# Substitutions in a minibinder against a PemK/MazF family toxin

A tryptophan on a β-strand marked the binding site of the target, a type II toxin-antitoxin system PemK/MazF family toxin from Alphaproteobacteria. The starting design was a 77-residue minibinder. All structures and outcomes here were computed, and none was measured.

Target sequence: MPTSEPAIRQWDVVVLPFPYADRLAEKRRPAVVVSKADLAHDHGIVWVAMITSTMNAGWSCDIPLADGPETGLTAPSVIRPWKLATVDVGRIVRIAGRIRRDEAAKLSEALASVI

Starting binder sequence: MPDLLDELYEEFRRELRRFLEEDPEAGAWAEDASDAFSRDGDVIFIDLAAVKKVKSRRVREFLLSYFFRYVFPRILQ

This is the structural model for those sequences.
């Protein structure tokens, strides 16, 4: 309804609930939109790569996110390209920010290397 | 009427079953394939670390081909 609501775009940092380890609770987690904007616009779904704290980092594919306000994240974080999810756009609580261009390039490369 | 996420997940399940039936050795890895592609409510998870643990190269290639050939680019068009 609101015409001022921003469209979800590739490389947005979004916040959404995900099932936790015991599956009886969900926690709001950040993730990076990796799908093109047309998927959200035309079909109402997005593909995201999970973001976790640097305290959980250690996977060789993890991509550190730069400190600063651009992502909207309050803690040091990494993108985990090998942890993907497909969700309805209605699950997104908010758009927190965007990743940097160099981070997006690394993420694209990491996803391509799995293929 | 099922939504798009339901259709994607059920299509994956059908194609995986068809693939496993055509390759009797691939059936031994069916549980590993299910761990790589799972659903919880309205979230479909793809765990590429689980794909890397699948010992059968043919099953790994099927999973990667399905996700990146049929789900990501062809649905995005």
């Amino acid at each position: 309804m609101p015409t001022s609501e921003p469209a979800i775009r590739q490389w947005d940092v979004v916040v959404l609930p995900f099932p936790y380890a015991d599956r009886l609770a969900e926690k709001r987690r950040p993730a990076v939109v990796v799908s093109k904007a047309d998927l959200a616009h035309d079909h109402g779904i997005v593909w995201v790569a999970m973001i976790t704290s640097t305290m959980n980092a250690g996977w060789s594919c993890d991509i550190p996110l730069a400190d600063g306000p651009e992502t909207g994240l309050t803690a040091p974080s990494v993108i985990r390209p090998w942890k993907l999810a497909t969700v309805d756009v209605g699950r997104i609580v908010r758009i927190a920010g965007r990743i940097r261009r160099d981070e997006a390039a690394k993420l694209s490369e990491a996803l391509a290397s799995v293929i | 009427m099922p939504d798009l996420l339901d259709e994607l997940y059920e299509e994956f399940r059908r194609e995986l079953r068809r693939f496993l039936e055509e390759d009797p050795e691939a059936g031994a890895w069916a549980e590993d394939a299910s761990d790589a592609f799972s659903r919880d409510g309205d979230v479909i998870f793809i765990d590429l670390a689980a794909v890397k643990k699948v010992k059968s190269r043919r099953v790994r290639e099927f999973l990667l081909s399905y996700f990146f050939r049929y789900v990501f680019p062809r649905i995005l068009q």

The binder's second strand paired with the target's L84 and T86, while binder residues I46, V71 and F72 contacted the target's W47. Each design modified the parent sequence, meaning the best binder up to that point. All substitutions were in the binder.

## 1. R74->H

R74, in helix 4, had no consistent target contact. For the R74->H variant, predicted affinity rose, and it became the parent sequence. H74 lay against the target's L39 and formed a backbone hydrogen bond with its K36. Binder residues P73, I75 and L76 also gained contacts, suggesting that the whole segment had seated more closely.

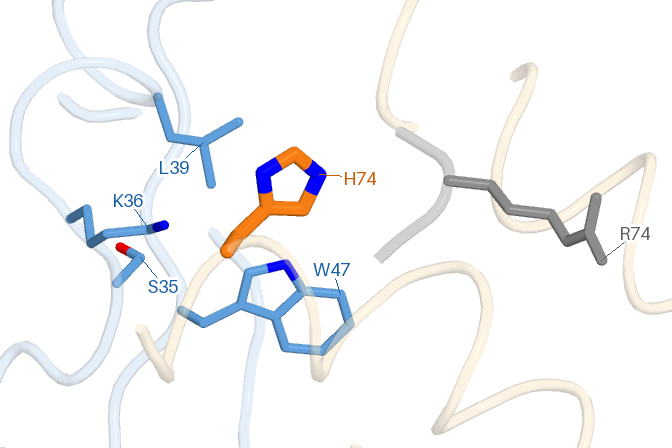
R74->H near target S35, K36, L39 and W47, with the old binder overlaid on the new pose (old side chain gray, new orange, target blue). In every panel, a dashed line is a polar contact in that particular model; the description keeps to bonds found in a majority of the models.

## 2. L4->Y

L4, in helix 1, rested on the target's H43 and I45. Introducing tyrosine improved predicted binding, and the substitution was kept. Y4 had the same partners, which its broader ring may have covered better.

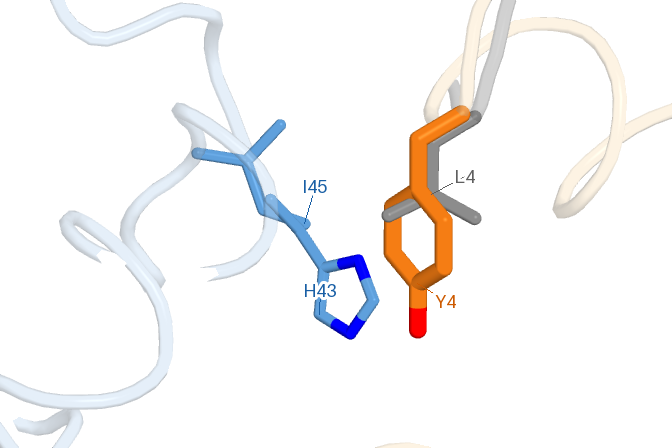
L4->Y beside target H43 and I45.

## 3. F37->E, L64->Q and L76->M

F37 in strand 1 grazed the target's W47, L64 in helix 4 met its I115, and loop residue L76 contacted its K36 and S108. These substitutions were predicted to be detrimental and were dropped. M76 additionally reached the target's A112, but E37 made no lasting contact and Q64 only marginal ones. Replacing two hydrophobic side chains with polar ones may have cost packing, though no single cause was isolated.

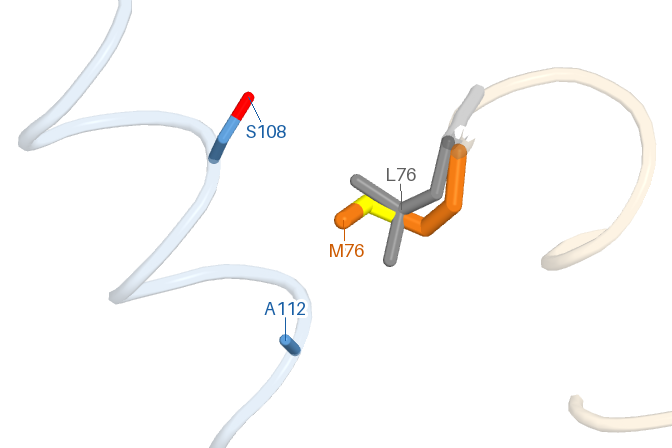
L76->M beside target S108 and A112.

## 4. L64->A

L64 lay against the target's I115. With alanine, predicted affinity stayed level, and the parent sequence was retained. A64 still reached that residue, so leucine's bulk appeared unnecessary.

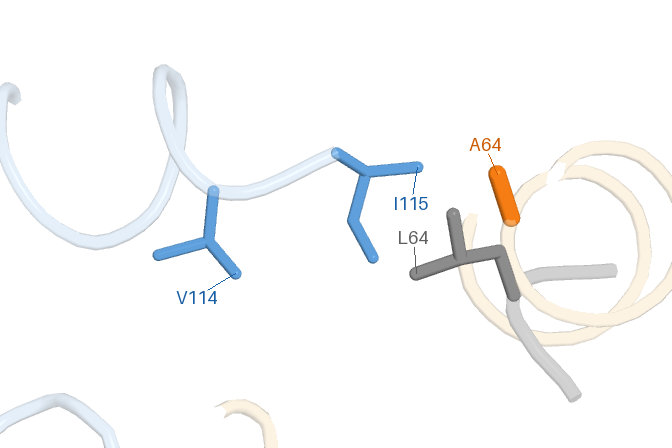
L64->A beside target V114 and I115.

## 5. V43->S and F68->R

V43, in strand 2, contacted the target's F18, P19, V87 and R91, whereas F68 in helix 4 had no stable partner in this parent sequence. Introducing both substitutions improved predicted binding, and both were carried forward.

S43 traded valine's packing for a hydrogen bond to the backbone of target T86. R68 lay along the target's C-terminal I115 and hydrogen-bonded to its backbone, where a positive charge should suit the terminal carboxylate. Binder Y4 also gained a hydrogen bond to target W47. Neither substitution could be credited separately.

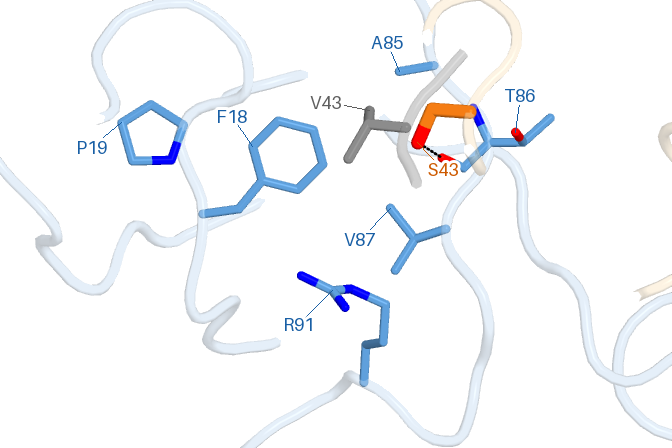
V43->S among target F18, P19, A85, T86, V87 and R91.

## 6. F45->Q and K52->T

F45 in strand 2 touched the target's A85, and K52 in helix 3 its W82. The pair was predicted to be neutral and was not adopted. T52 kept its contact, while Q45 only skimmed the target's L84 and A85. Neither original side chain seemed essential.

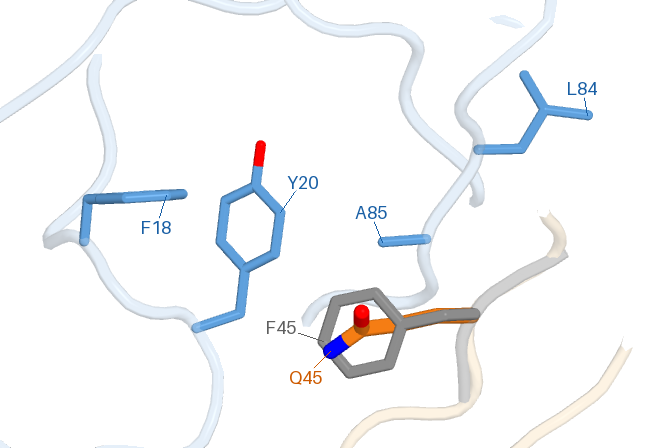
F45->Q near target F18, Y20, L84 and A85.

## 7. I44->V

I44, in strand 2, touched the target's W47 and hydrogen-bonded through its backbone to target T86. For the valine variant, predicted affinity held steady, leaving the parent sequence unchanged. V44 lost the tryptophan contact but preserved the strand pairing, which probably mattered more.

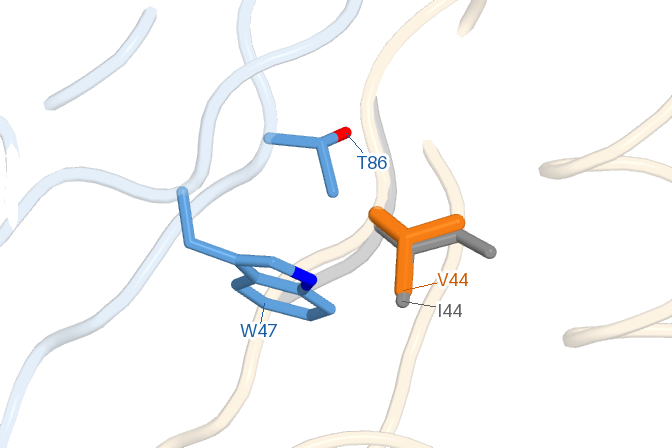
I44->V beside target W47 and T86.

## 8. L64->Q

L64 now only brushed the target's V114 and I115. Introducing glutamine left predicted binding about the same, and it was not kept. Q64 hydrogen-bonded to the backbone of target V114, although binder L76 lost contact with target I115. This tolerance pointed toward F37->E or L76->M as the liability in design 3, albeit in a different parent sequence.

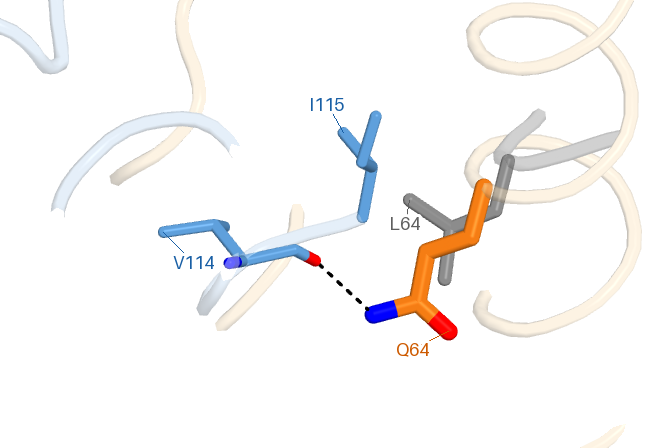
L64->Q beside target V114 and I115.

## 9. Y4->M and F45->T

Y4 contacted the target's L39, H43 and I45 and hydrogen-bonded to its W47, while F45 touched its A85. The substitutions were predicted to be detrimental and were discarded. M4 kept the packing but, lacking a hydroxyl, lost the hydrogen bond, and T45 contacted the target's K83 instead. Since position 45 had accepted glutamine, losing tyrosine was the likelier cause, though this was not tested alone.

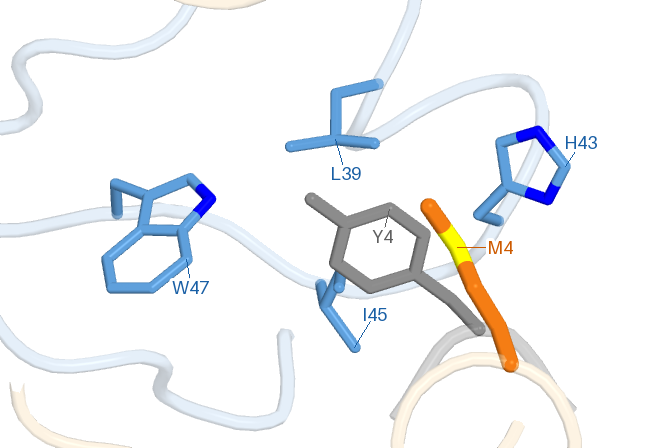
Y4->M among target L39, H43, I45 and W47.

## 10. D3->S, L5->P and I44->V

Loop residue D3 had no regular partner, L5 in helix 1 met the target's I45 and T86, and I44 met its W47 and T86. For this variant, predicted affinity rose, and it became the parent sequence.

S3 remained unengaged, P5 kept leucine's partners, and V44 nestled against target W47 and T86 with its backbone bonds intact. Binder Y4 and L8 gained packing against that tryptophan. Because I44->V alone had been neutral, the N-terminal substitutions may have repositioned helix 1, whose first turn could accommodate proline.

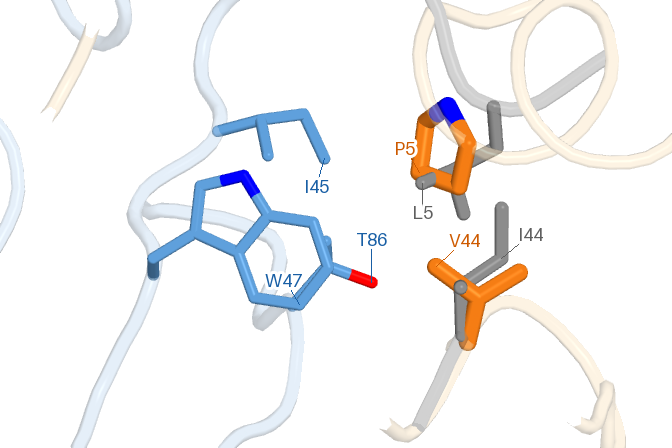
I44->V and L5->P beside target I45, W47 and T86.

## 11. I46->V

I46, in strand 2, touched the target's W47 and paired with the backbone of its L84. Introducing valine made little difference to predicted binding, and the parent sequence stood. V46 preserved both interactions, as might be expected of another β-branched side chain.

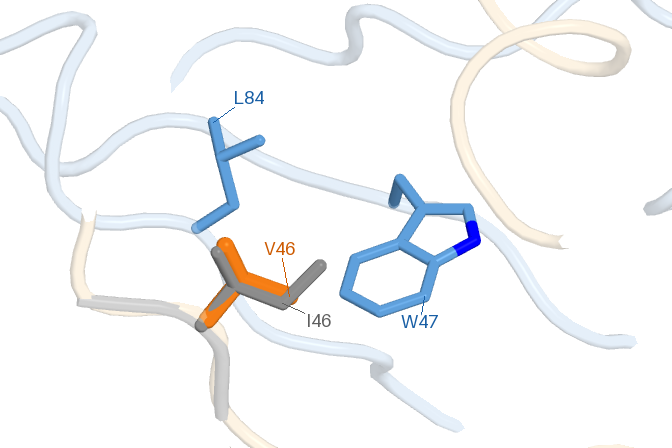
I46->V beside target W47 and L84.

## 12. E7->R, A50->I and L64->Q

E7 in helix 1 and A50 in helix 3 lacked persistent contacts, while L64 touched the target's I115. The combination was predicted to be neutral and was set aside. R7 grazed target H43, I50 found no partner, and Q64 again bonded to the backbone of target V114. Binder Y4 and A49 lost some packing, possibly offsetting any gain.

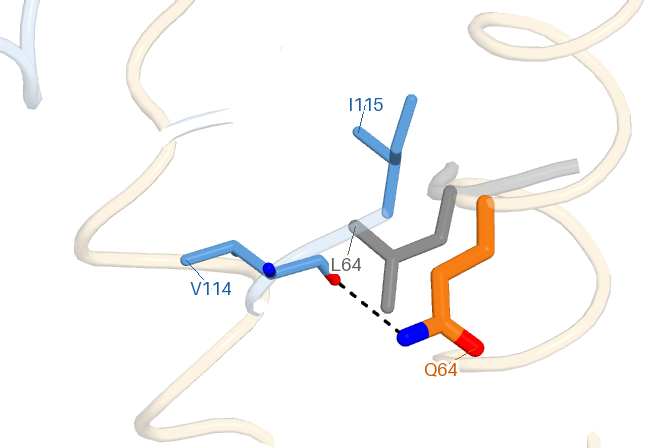
L64->Q beside target V114 and I115.

## 13. R17->E

R17, in helix 1, did not engage the target. For the glutamate variant, predicted affinity was essentially unchanged, and the parent sequence was retained. The reversed charge presumably lay too far from the interface to matter.

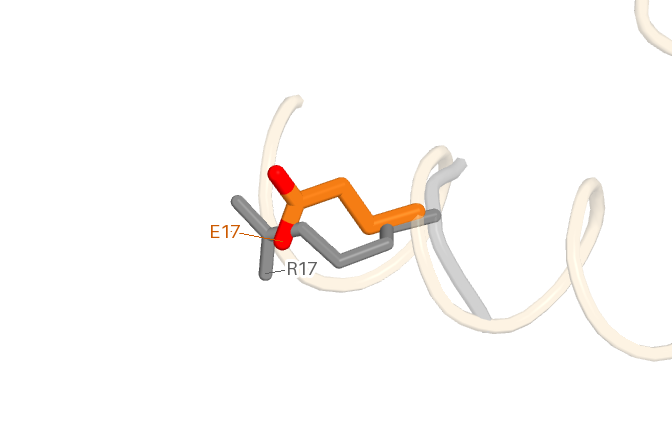
R17->E, with no target residue near enough to be drawn.

## 14. P5->E, L48->K and I75->F

P5 contacted the target's I45 and T86. L48 in helix 3 lay against its W82 and V114, and I75 in helix 4 against its V34, S35 and W47. Introducing these substitutions weakened predicted binding sharply, and they were rejected. No reliable pose emerged, so new contacts could not be assigned. Charges at largely hydrophobic sites, or crowding by phenylalanine, were plausible causes.

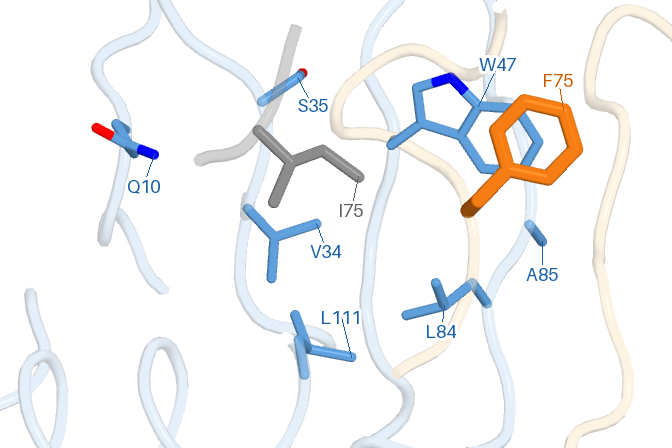
I75->F overlaid on the earlier design's pose, near target Q10, V34, S35, W47 and L111.

## 15. F45->H

F45 rested on the target's A85. Histidine was predicted to be neutral and was not adopted. H45 kept the contact, again suggesting that this position tolerated polar side chains.

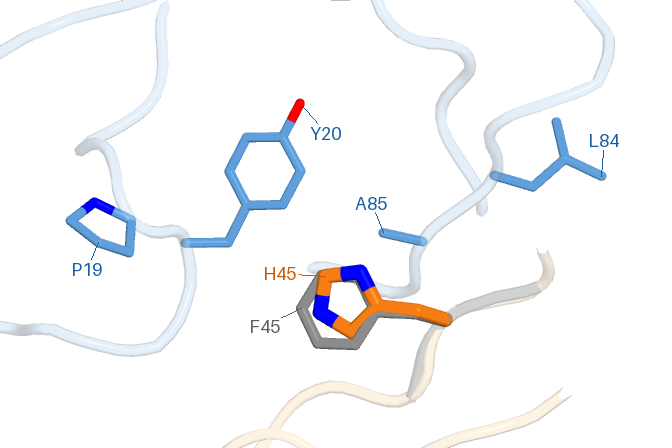
F45->H near target P19, Y20, L84 and A85.

## 16. I46->V and A49->G

I46 contacted the target's W47 and L84, and A49 in helix 3 its W59. For this variant, predicted affinity stayed level, and the parent sequence remained. V46 kept its interactions, while G49 lost target W59 and merely brushed W82. Alanine's methyl group apparently contributed little.

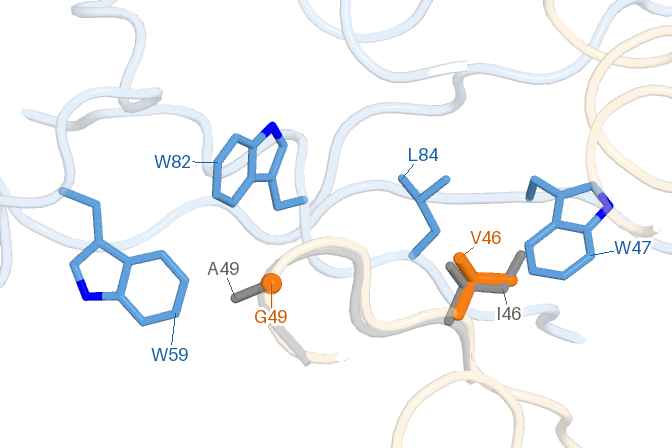
I46->V and A49->G near target W47, W59, W82 and L84.

## 17. L48->Q, L64->M and R68->E

L48 lay against the target's W82 and V114. L64 and R68 both touched its I115, with R68 also hydrogen-bonding there. Introducing the three substitutions greatly weakened predicted binding, and none was kept. The complex could not be modelled confidently. As position 64 had been permissive, suspicion fell on the polar Q48 and on E68, which could repel the target's terminal carboxylate.

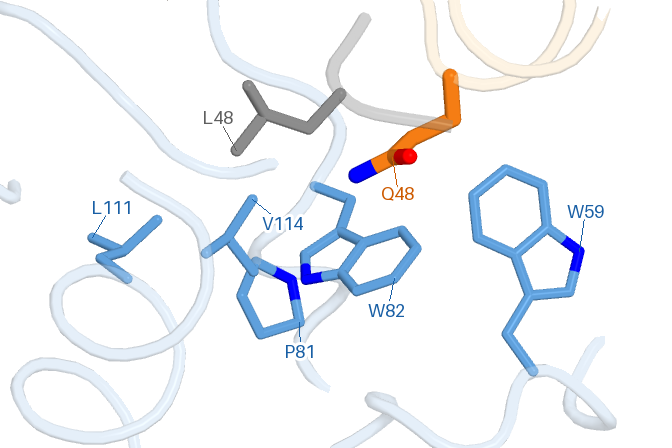
L48->Q overlaid on the earlier design's pose, near target W59, P81, W82, L111 and V114.

## 18. D47->A, L48->K and I75->R

D47, in strand 2, formed a salt bridge with the target's K83, while L48 and I75 occupied their largely hydrophobic sites. The set was predicted to be strongly detrimental and was discarded. No dependable pose was obtained. Removing the salt bridge and burying positive charges could each have contributed. Every design replacing L48 had lost its pose, though always with other substitutions present.

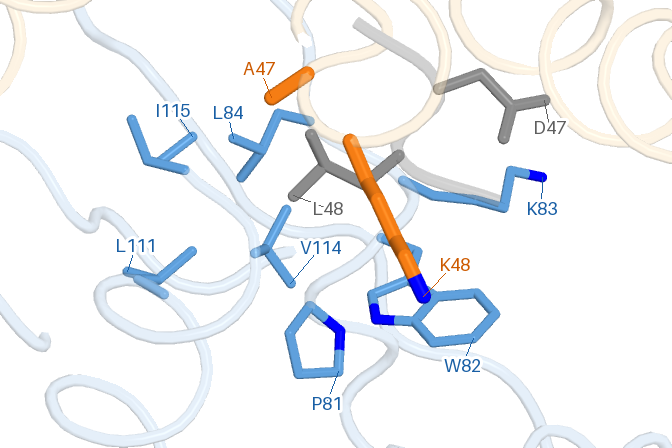
L48->K and D47->A overlaid on the earlier design's pose, near target W82, K83, L84 and V114.

## 19. F37->Y and S43->L

F37 lightly touched the target's W47, and S43 hydrogen-bonded to the backbone of its T86. For this variant, predicted affinity fell steeply, and the parent sequence was retained. Y37 had no consistent contact, and L43 exchanged the hydrogen bond for packing against target P19 and V87. Binder Y4 and V44 lost packing against target W47. Leucine's bulk may have displaced the strand, although an effect of Y37 could not be excluded.

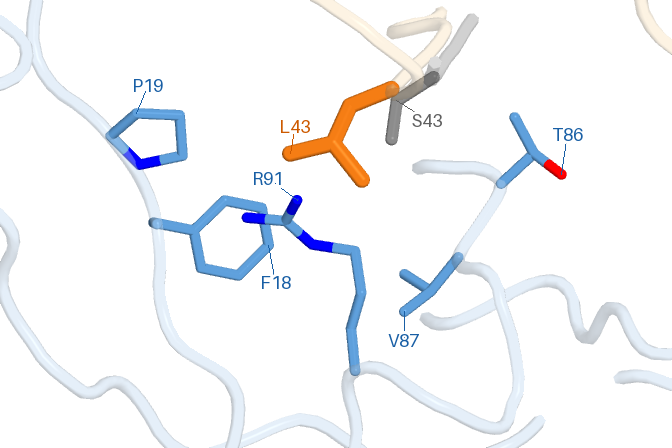
S43->L among target F18, P19, T86, V87 and R91.

## The best design and the target's preferences

Design 10 was the best overall, with a confidently modelled interface and far better predicted binding than the start. It carried D3->S, L4->Y, L5->P, V43->S, I44->V, F68->R and R74->H.

Final binder sequence: MPSYPDELYEEFRRELRRFLEEDPEAGAWAEDASDAFSRDGDSVFIDLAAVKKVKSRRVREFLLSYFRRYVFPHILQ

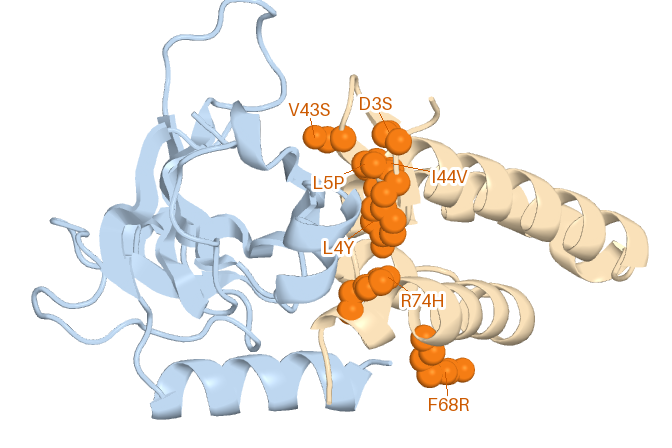
The whole final complex, with the target pale blue, the binder pale orange and side chains differing from the start as orange spheres.

The predictions favored a binder strand paired with the target's L84 and T86, with nonpolar side chains at binder positions 8, 44, 46, 71 and 75 gathered around target W47. Isoleucine and valine both served at 44 and 46. The clearest individual preferences were for tyrosine at 4, beside target H43 and I45, and for histidine at 74, beside target K36 and L39.

Evidence from combined substitutions favored a small hydrogen-bonding residue at binder position 43, leucine at 48 against target W82 and V114, and arginine at 68 by the target's C-terminus. It also supported keeping P5 and the salt bridge from D47 to target K83. Binder positions 17, 45, 49, 52 and 64 tolerated change. The predictions argued against polar or charged residues at 48, a bulky hydrophobic residue at 43, an acid at 68, larger or charged residues at 75, and replacing F37, although none of these was tested alone.